Design review: a nanobody against a sporulation regulator from Ammonifex

A single phenylalanine, the only aromatic residue in the site, sits in a loop of the target between a proline and an aspartate, and it gives this otherwise mixed surface its clearest greasy landmark. The target is a stage 0 sporulation protein A homolog from Ammonifex, and the sequence used may be only one domain of it. The binder is a nanobody. Structures and binding outcomes here all come from computation; nothing was measured.

Target sequence: MSYVLVIDDEPLVRLVVREALSASGWRVAEAAGGEEAWELISQERPDLVLLDLRCSGGEELLARLRGKVPVVVMTGDEEAAQGLGVEVLLKPFDLDKLRKLVRSKLSGI
Starting nanobody: DVQLVESGGGLVQPGGSLRLSCAASESISDSDLMAWYRQGPGEQRELVAVILGDGIALYADSVKGRFTISRDNAKNMVYLLMSNLRPEDTAVYYCNRFLGTPWGQGTQVTVSS

Predicted starting complex, target first:
């Protein structure tokens, strides 16, 4: 079963994403920052990581995961997102955009 | 481009209730996630409630059980019913798309005896 890890320092943001993705039958775990996320990833590799770079340790985590685990960066800063070399989910996003992007990334594993 | 105008704030005693309204300038689709945020004096803006297009509502722990978010897509409206208000709920309340920008003027809620 596909496993998605959501990393954002805001609990309600993580809850919204979890609720949105759980309707599609994917397993979803949460982390508040890069250190917690790394522990979860080390215990069980997710099929996709949704990462808010502004959380604690987010940029370091992205660097460690590049090329090893598919990562989508969630950001509201389109300019900062350019040149990252990873797919971006631009805030704000609706349910259709979120679900379509995740399905696409999981299908392309 | 969507403008969101908040209203319904005011001065209320602890334990009181208020209903905030948010009028959107354009249609709100079933796929849009709509949210209420608040910013207290000297604090960062925080997300307090989100409503999904299917009507599922999610809340921050600090307001769970006291606040109710709802939406009326036919009227392009989002609402926040606040009950059992506490002084720490004093803030400017903003409506927006989930994680959206820019911000409207907001509506002031003051809970004081």
């Amino acid at each position: 079963m596909s496993y998605v890890l959501v990393i954002d320092d805001e609990p309600l943001v993580r809850l919204v994403v979890r609720e949105a993705l759980s309707a599609s039958g994917w397993r979803v775990a949460e982390a508040a920052g890069g250190e917690e996320a790394w522990e979860l990833i080390s215990q069980e590799r997710p099929d996709l990581v949704l990462l808010d770079l502004r959380c604690s340790g987010g940029e370091e985590l992205l660097a460690r995961l590049r090329g090893k685990v598919p990562v989508v960066v969630m950001t509201g800063d389109e300019e900062a997102a350019q040149g990252l070399g990873v797919e971006v989910l631009l805030k704000p996003f609706d349910l259709d955009k979120l679900r379509k992007l995740v399905r696409s990334k999981l299908s392309g594993i | 481009d969507v403008q969101l105008v908040e209203s319904g704030g005011g001065l209320v005693q602890p334990g009181g209730s208020l209903r905030l309204s948010c009028a959107a300038s354009e249609s709100i689709s079933d796929s849009d996630l709509m949210a209420w945020y608040r910013q207290g004096p000297g604090e960062q803006r925080e997300l307090v409630a989100v409503i999904l297009g299917d009507g599922i509502a999610l809340y921050a722990d600090s307001v769970k059980g006291r606040f109710t978010i709802s939406r009326d897509n036919a009227k392009n409206m989002v609402y926040l019913l606040m009950s059992n208000l506490r002084p720490e709920d004093t803030a400017v309340y903003y409506c927006n798309r989930f994680l959206g920008t820019p911000w409207g003027q907001g509506t002031q809620v003051t809970v004081s005896s």

Numbering runs sequentially along each chain, so it does not follow antibody schemes. The phenylalanine is target F93, in the loop K91, P92, F93, D94. Beside it, target helices offer a nonpolar strip (L12, V13, L15, V16, A20, L95) edged by acids (E19, D96). In the starting model, binder CDR3 residues F98 and L99 cover F93. CDR2 residues V50, L52, I56 and L58 lie along the helices, with framework L47 against L12. In CDR1, S31 and L33 meet D94, and the backbone of S31 hydrogen-bonds to the backbone of L95. Binder D32 sits near target D94, an unfavorable pairing of like charges.

1. The mutant L33Y/L58W/Y59M is predicted to be severely damaging, so the starting design remains the best design so far. Before the change, L33 touches D94 and L95, L58 covers L15, V16 and E19, and Y59 only grazes L12. Afterward the model finds no dependable placement for the binder. Two added aromatic rings may be too bulky here, but the three substitutions cannot be separated.

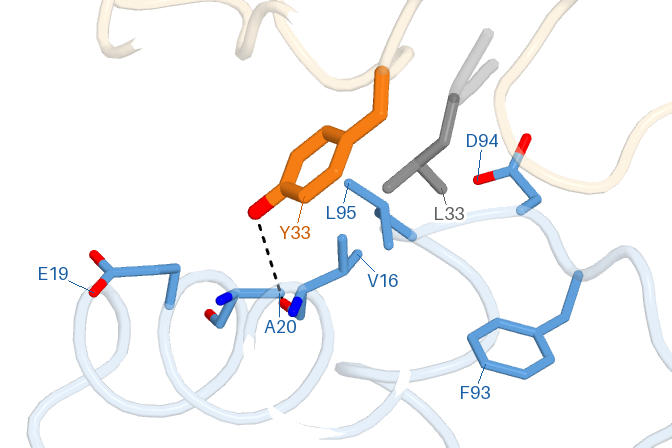
Close-up of L33Y, with the old side chain gray, the new one orange and target residues including F93, D94 and L95 blue. Dashes in these pictures mark polar contacts in a single prediction; the discussion ignores those that don't recur across predictions.

2. The mutant R97S is expected to hurt binding badly, and it is not carried forward. R97, in CDR3, makes only slight contact with target P92, yet with serine the predicted complex loses its reliable pose. The substitution removes a positive charge and a long side chain, but the contacts do not explain so large an effect.

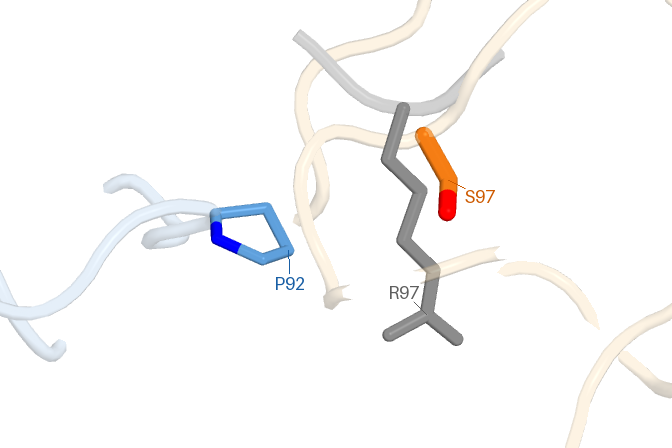
Close-up of R97S laid onto the earlier design's pose, with target P92.

3. The mutant S31Y is predicted to be tolerated, with binding about level, and the best design so far stays unchanged. This CDR1 residue keeps its contacts with D94 and D96 as well as its backbone hydrogen bond to L95. That bond does not depend on the side chain, which probably helps the position accept a much larger residue.

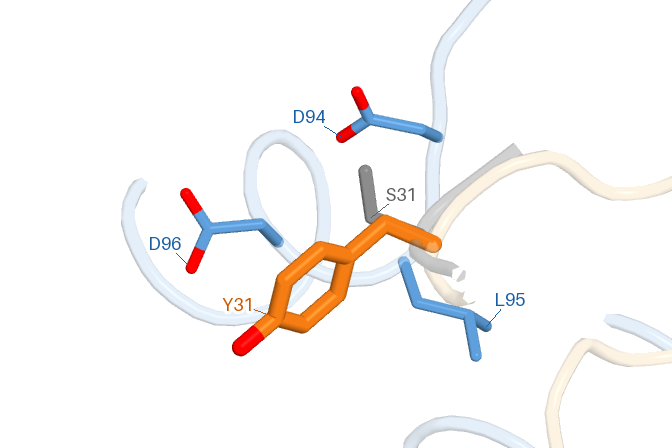
Close-up of S31Y beside target D94, L95 and D96.

4. The mutant L52I is predicted to be advantageous and becomes the best design so far. In CDR2, L52 rests against L95; I52 instead meets V16 and E19 on the neighboring helix. Both side chains are nonpolar and similar in size, so the benefit probably comes from a different shape rather than from added greasiness.

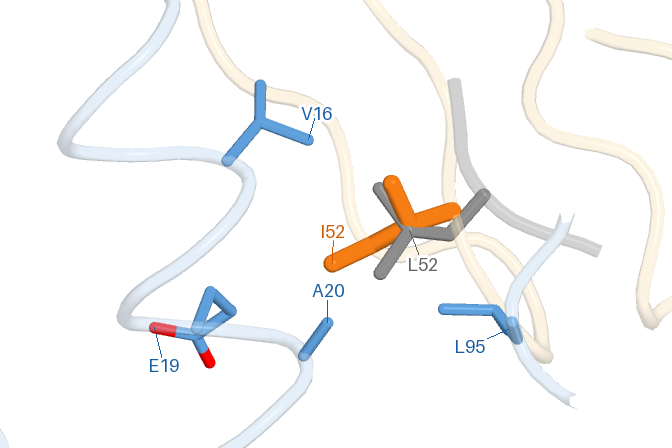
Close-up of L52I with target V16, E19, A20 and L95.

5. The mutant I56T is expected to hurt, and the design carrying I52 is retained. I56, also in CDR2, packs against E19, whereas T56 holds no lasting contact with the target. L33 also loses its contact with D94. Threonine is smaller and more polar than isoleucine, which plausibly leaves less to pack against the helix.

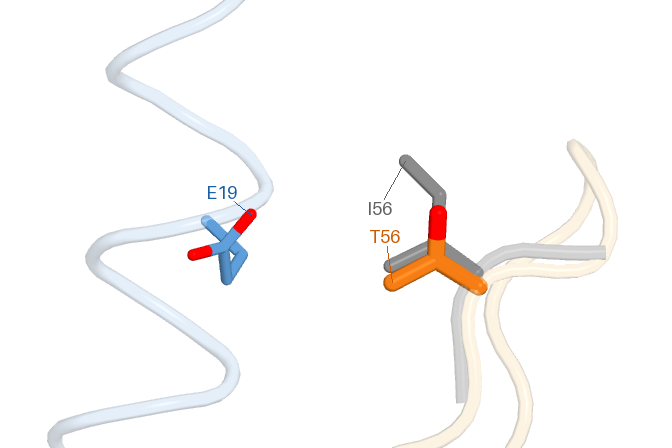
Close-up of I56T near target E19.

6. The mutant S31W/D32Y/F98Y is predicted to be strongly damaging and is dropped. In the best design so far, S31 supplies the backbone hydrogen bond to L95, D32 lies near the like-charged D94, and F98 packs against V13, V16 and F93. None of these can be traced in the mutant, whose pose is unreliable. Removing the D32 charge does not rescue the combination; a hydroxyl on the F98 ring may be unwelcome among nonpolar neighbors, though no single substitution can be blamed.

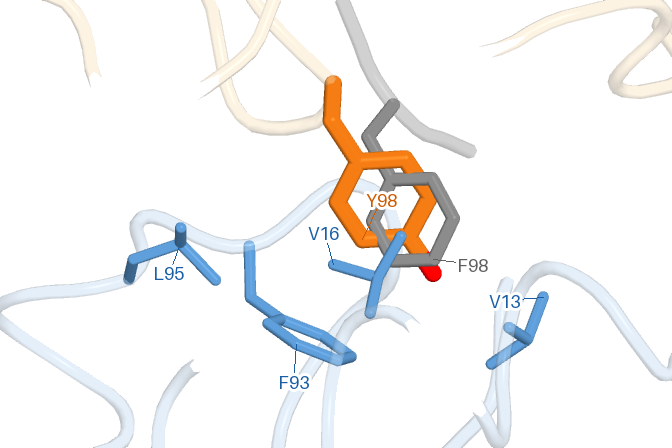
Close-up of F98Y with target V13, V16, F93 and L95.

7. The mutant S31N/I52F/G100A is expected to help and replaces the best design so far. F52 keeps V16 and E19 and adds A20 and L95. N31 gains contact with D94 while its backbone bond to L95 persists, and A100 now packs against P92, which G100 merely brushed. Against this, L33 loses D94 and L99 loses V13. The larger nonpolar surface at position 52 is a likely contributor, but the three substitutions are tested only together.

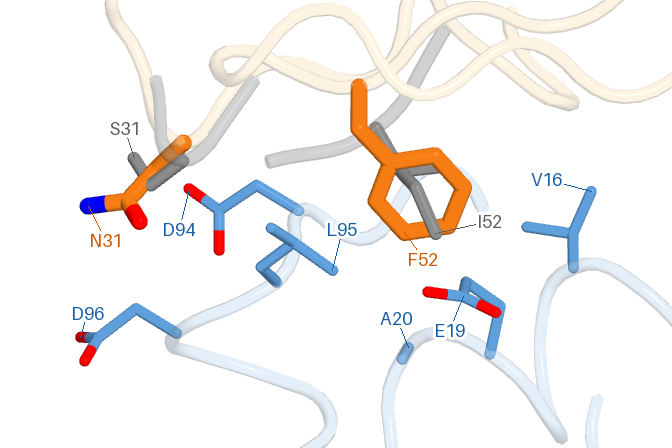
Close-up of I52F and S31N with target V16, E19, A20, D94, L95 and D96.

8. The mutant F52P/L58Y/L99I is predicted to be severely damaging, leaving the best design so far in place. F52 spans V16, E19, A20 and L95; L58 covers L15, V16 and E19; L99 touches K91 and F93. The mutant has no trustworthy pose in which to follow them. Proline gives up the aromatic ring and restricts the backbone, a plausible problem, but its share of the loss is unknown.

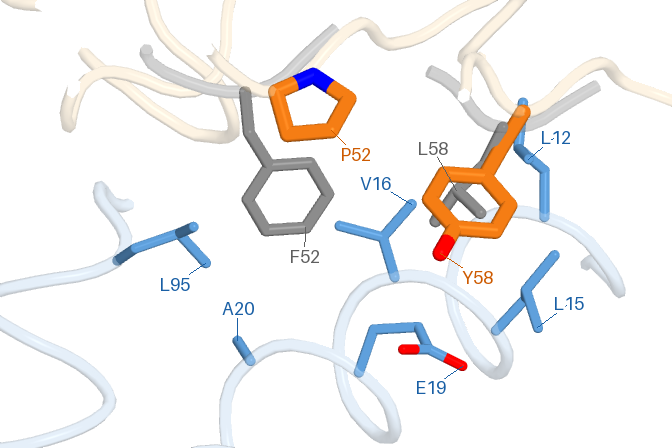
Close-up of L58Y and F52P with target L12, L15, V16, E19, A20 and L95.

9. The mutant D30E/N31I/L58Q is expected to hurt greatly, and it is set aside. D30 only skims L95, N31 contacts D94 and bonds to L95 through its backbone, and L58 lies on L15, V16 and E19. With all three changed, the predicted placement breaks down. Polar glutamine is a doubtful match for the nonpolar part of the L58 site, although the grouping leaves the cause open.

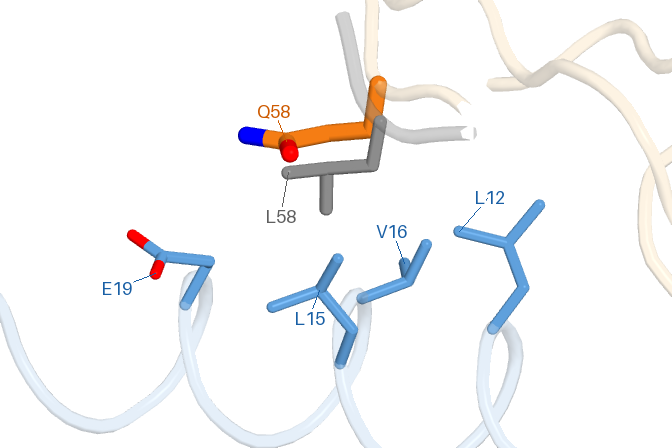
Close-up of L58Q with target L12, L15, V16 and E19.

10. The mutant F52Q is predicted to be strongly damaging, so F52 stays. Of the four target residues F52 touches, Q52 keeps only L95. The disturbance spreads: N31 loses its backbone hydrogen bond to L95, I56 leaves E19, and D32 is no longer near D94. Swapping an aromatic ring for a polar amide probably costs most where V16, A20 and L95 form a greasy surface.

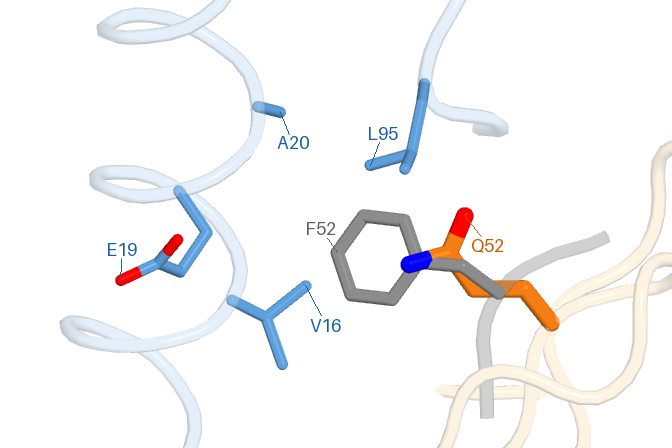
Close-up of F52Q with target V16, E19, A20 and L95.

11. The mutant F98W is expected to be highly damaging and is not adopted. W98 still packs against V13 and V16 but loses F93, the site's aromatic landmark. N31, in CDR1, also loses both its contact with D94 and its backbone bond to L95. Tryptophan is nonpolar enough for the surroundings, so its extra size is the likelier difficulty.

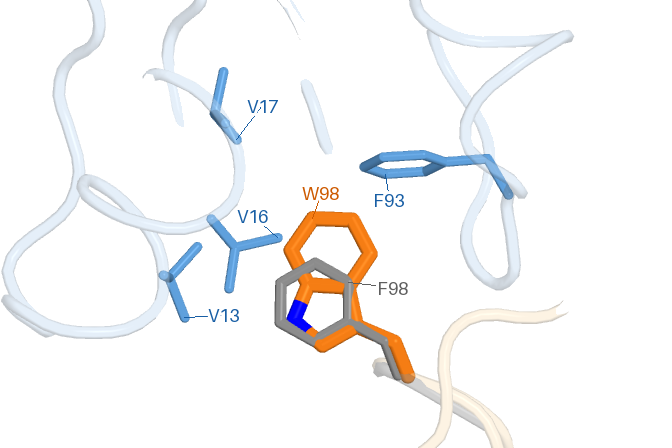
Close-up of F98W with target V13, V16, V17 and F93.

12. The mutant I56T, now tried beside F52, is predicted to be tolerated, neither better nor worse to any clear degree, and the best design so far keeps I56. This time T56 stays against E19, as I56 does. A small side chain with a hydroxyl can sit comfortably near a charged residue, which may be why the exchange is neutral when the contact survives.

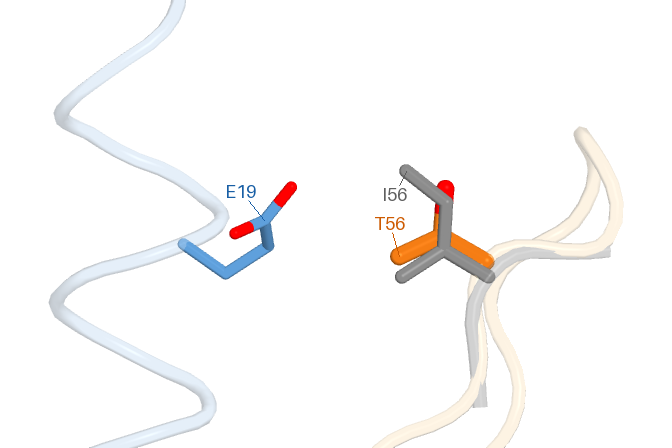
Close-up of I56T near target E19, in the design that carries F52.

13. The mutant N31H/V50Y/F98Y is predicted to be severely damaging, and the best design so far is unchanged. N31 holds D94 and the backbone bond to L95, V50 packs against L12 and V16, and F98 sits on V13, V16 and F93. No reliable arrangement remains to show where the new side chains go. Tyrosine in place of the compact V50 may crowd the helix, but that effect is not isolated.

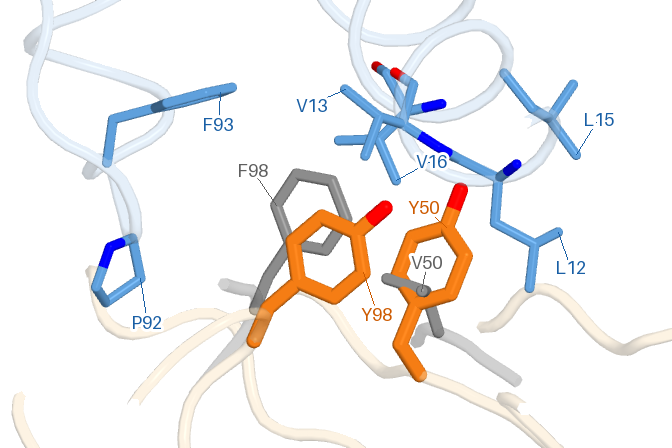
Close-up of F98Y and V50Y with target L12, V13, L15, V16, P92 and F93.

14. The mutant I56W is expected to hurt, and I56 is kept. The isoleucine packs against E19, while W56 makes only marginal contact with it. More surface does not bring more contact here; the large ring system is probably too bulky to settle beside this helix residue.

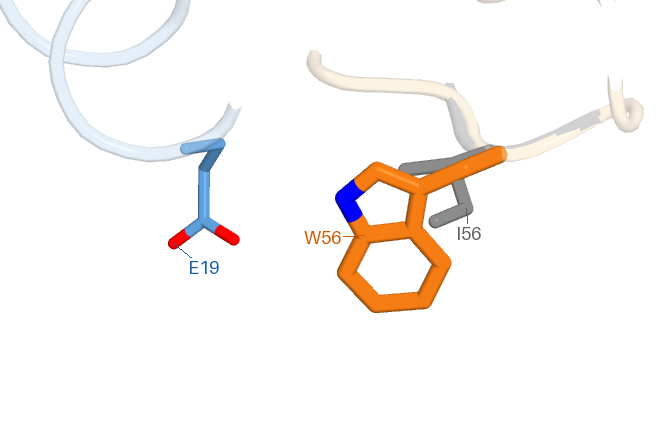
Close-up of I56W near target E19.

15. The mutant L33Y, tested alone, is predicted to be strongly damaging and goes no further. L33 packs against L95 in the best design so far, and the tyrosine version yields no pose worth interpreting. Tyrosine is both larger than leucine and partly polar, and either property could be at fault at this CDR1 position.

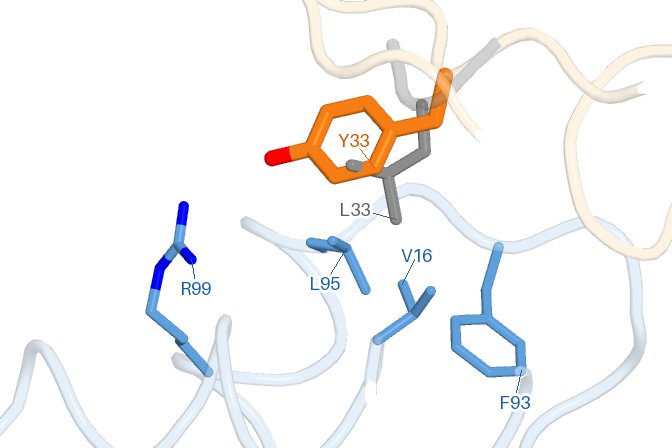
Close-up of L33Y with target V16, F93, L95 and R99.

16. The mutant L33M is predicted to be advantageous and becomes the best design so far. L33 touches L95, whereas M33 packs against F93 and D94. Methionine remains nonpolar but is slender and flexible, which plausibly lets it reach the loop without the bulk of an aromatic ring.

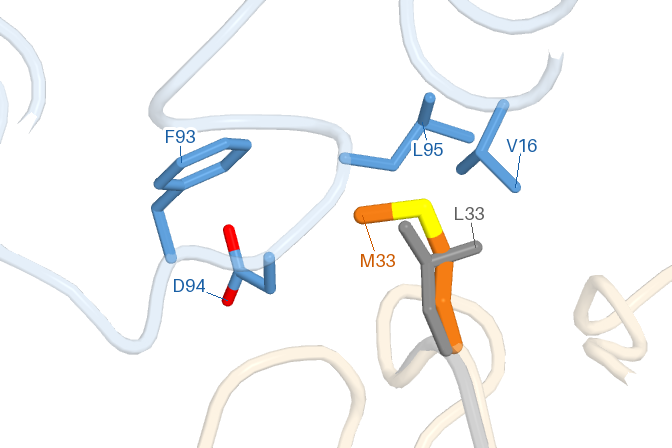
Close-up of L33M with target V16, F93, D94 and L95.

17. The mutant F52Y is expected to be severely damaging, and F52 is retained. Y52 makes only faint contact with V16 and E19 and loses A20 and L95. N31 lets go of D94, D96 and its backbone bond to L95. New contacts from M33 to L95 and from L47 to V13 do not compensate in the prediction. The ring is still there, so the added polar hydroxyl is the probable obstacle.

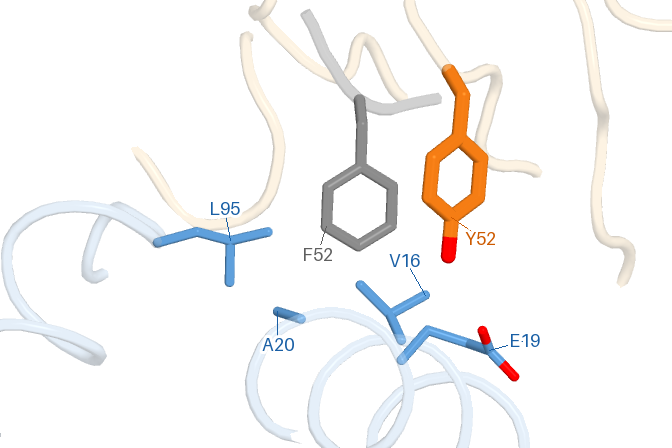
Close-up of F52Y with target V16, E19, A20 and L95.

18. The mutant N31V/F52V/R97L is predicted to be strongly damaging and is rejected. N31 contacts D94 and D96 besides its backbone bond, F52 covers V16, E19, A20 and L95, and R97 just reaches P92. The modelled complex has no settled pose once all three change. Valine is much smaller than phenylalanine and may leave the position 52 site underfilled, but the other two substitutions could matter as much.

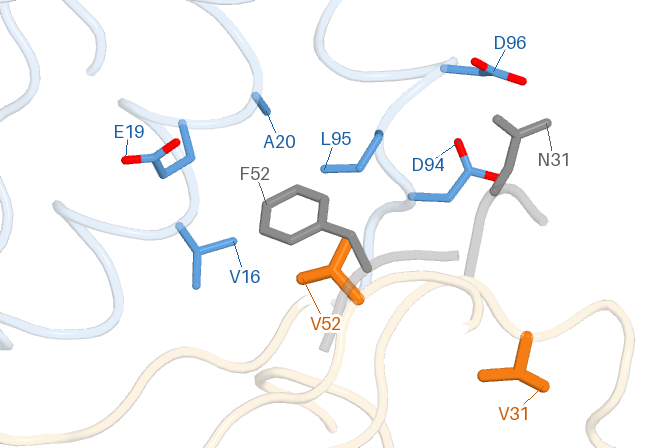
Close-up of F52V and N31V with target V16, E19, A20, D94, L95 and D96.

The best design overall is the L33M mutant from paragraph 16, which carries S31N, L33M, L52F and G100A relative to the start. It is predicted to bind far better than the starting design, with a confident modelled interface.

Final nanobody: DVQLVESGGGLVQPGGSLRLSCAASESISDNDMMAWYRQGPGEQRELVAVIFGDGIALYADSVKGRFTISRDNAKNMVYLLMSNLRPEDTAVYYCNRFLATPWGQGTQVTVSS

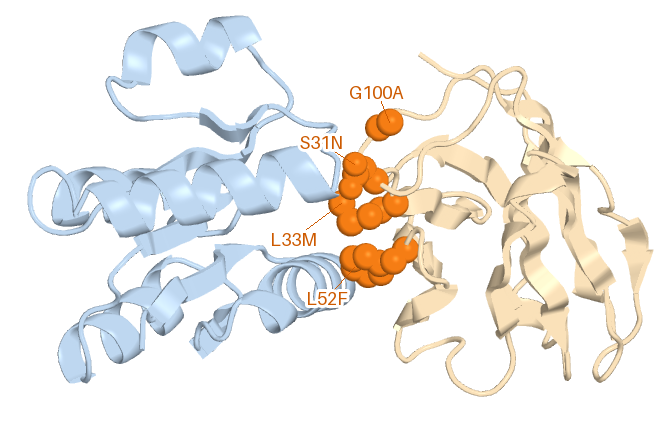
The whole final complex, with the target pale blue, the binder pale orange and the side chains that differ from the start shown as orange spheres.

What this target wants, as far as the predictions go, is a nonpolar core with well-judged sizes. Position 52 carries much of it: phenylalanine is favored against V16, E19, A20 and L95, while glutamine and tyrosine are each predicted to be damaging alone. At position 98, phenylalanine is favored against V13, V16 and F93. Tryptophan hurts there by itself, and tyrosine appears only in failed combinations.

Position 33 favors slim, flexible methionine near F93 and D94, and tyrosine is best avoided. Position 56 needs a modest side chain beside E19: isoleucine is the safer choice, threonine depends on the surrounding design, and tryptophan is unfavorable. L58, V50 and L99 are sensible to keep as nonpolar contacts, though their replacements were only tested in groups.

At position 31, the backbone bond to L95 seems worth preserving. Serine, tyrosine and asparagine are all compatible with it, but asparagine's own benefit is unproven, as is that of A100 against P92. R97 should stay, even though its contacts do not show why. D32 remains an open question, because its like-charge clash with D94 was never relieved on its own.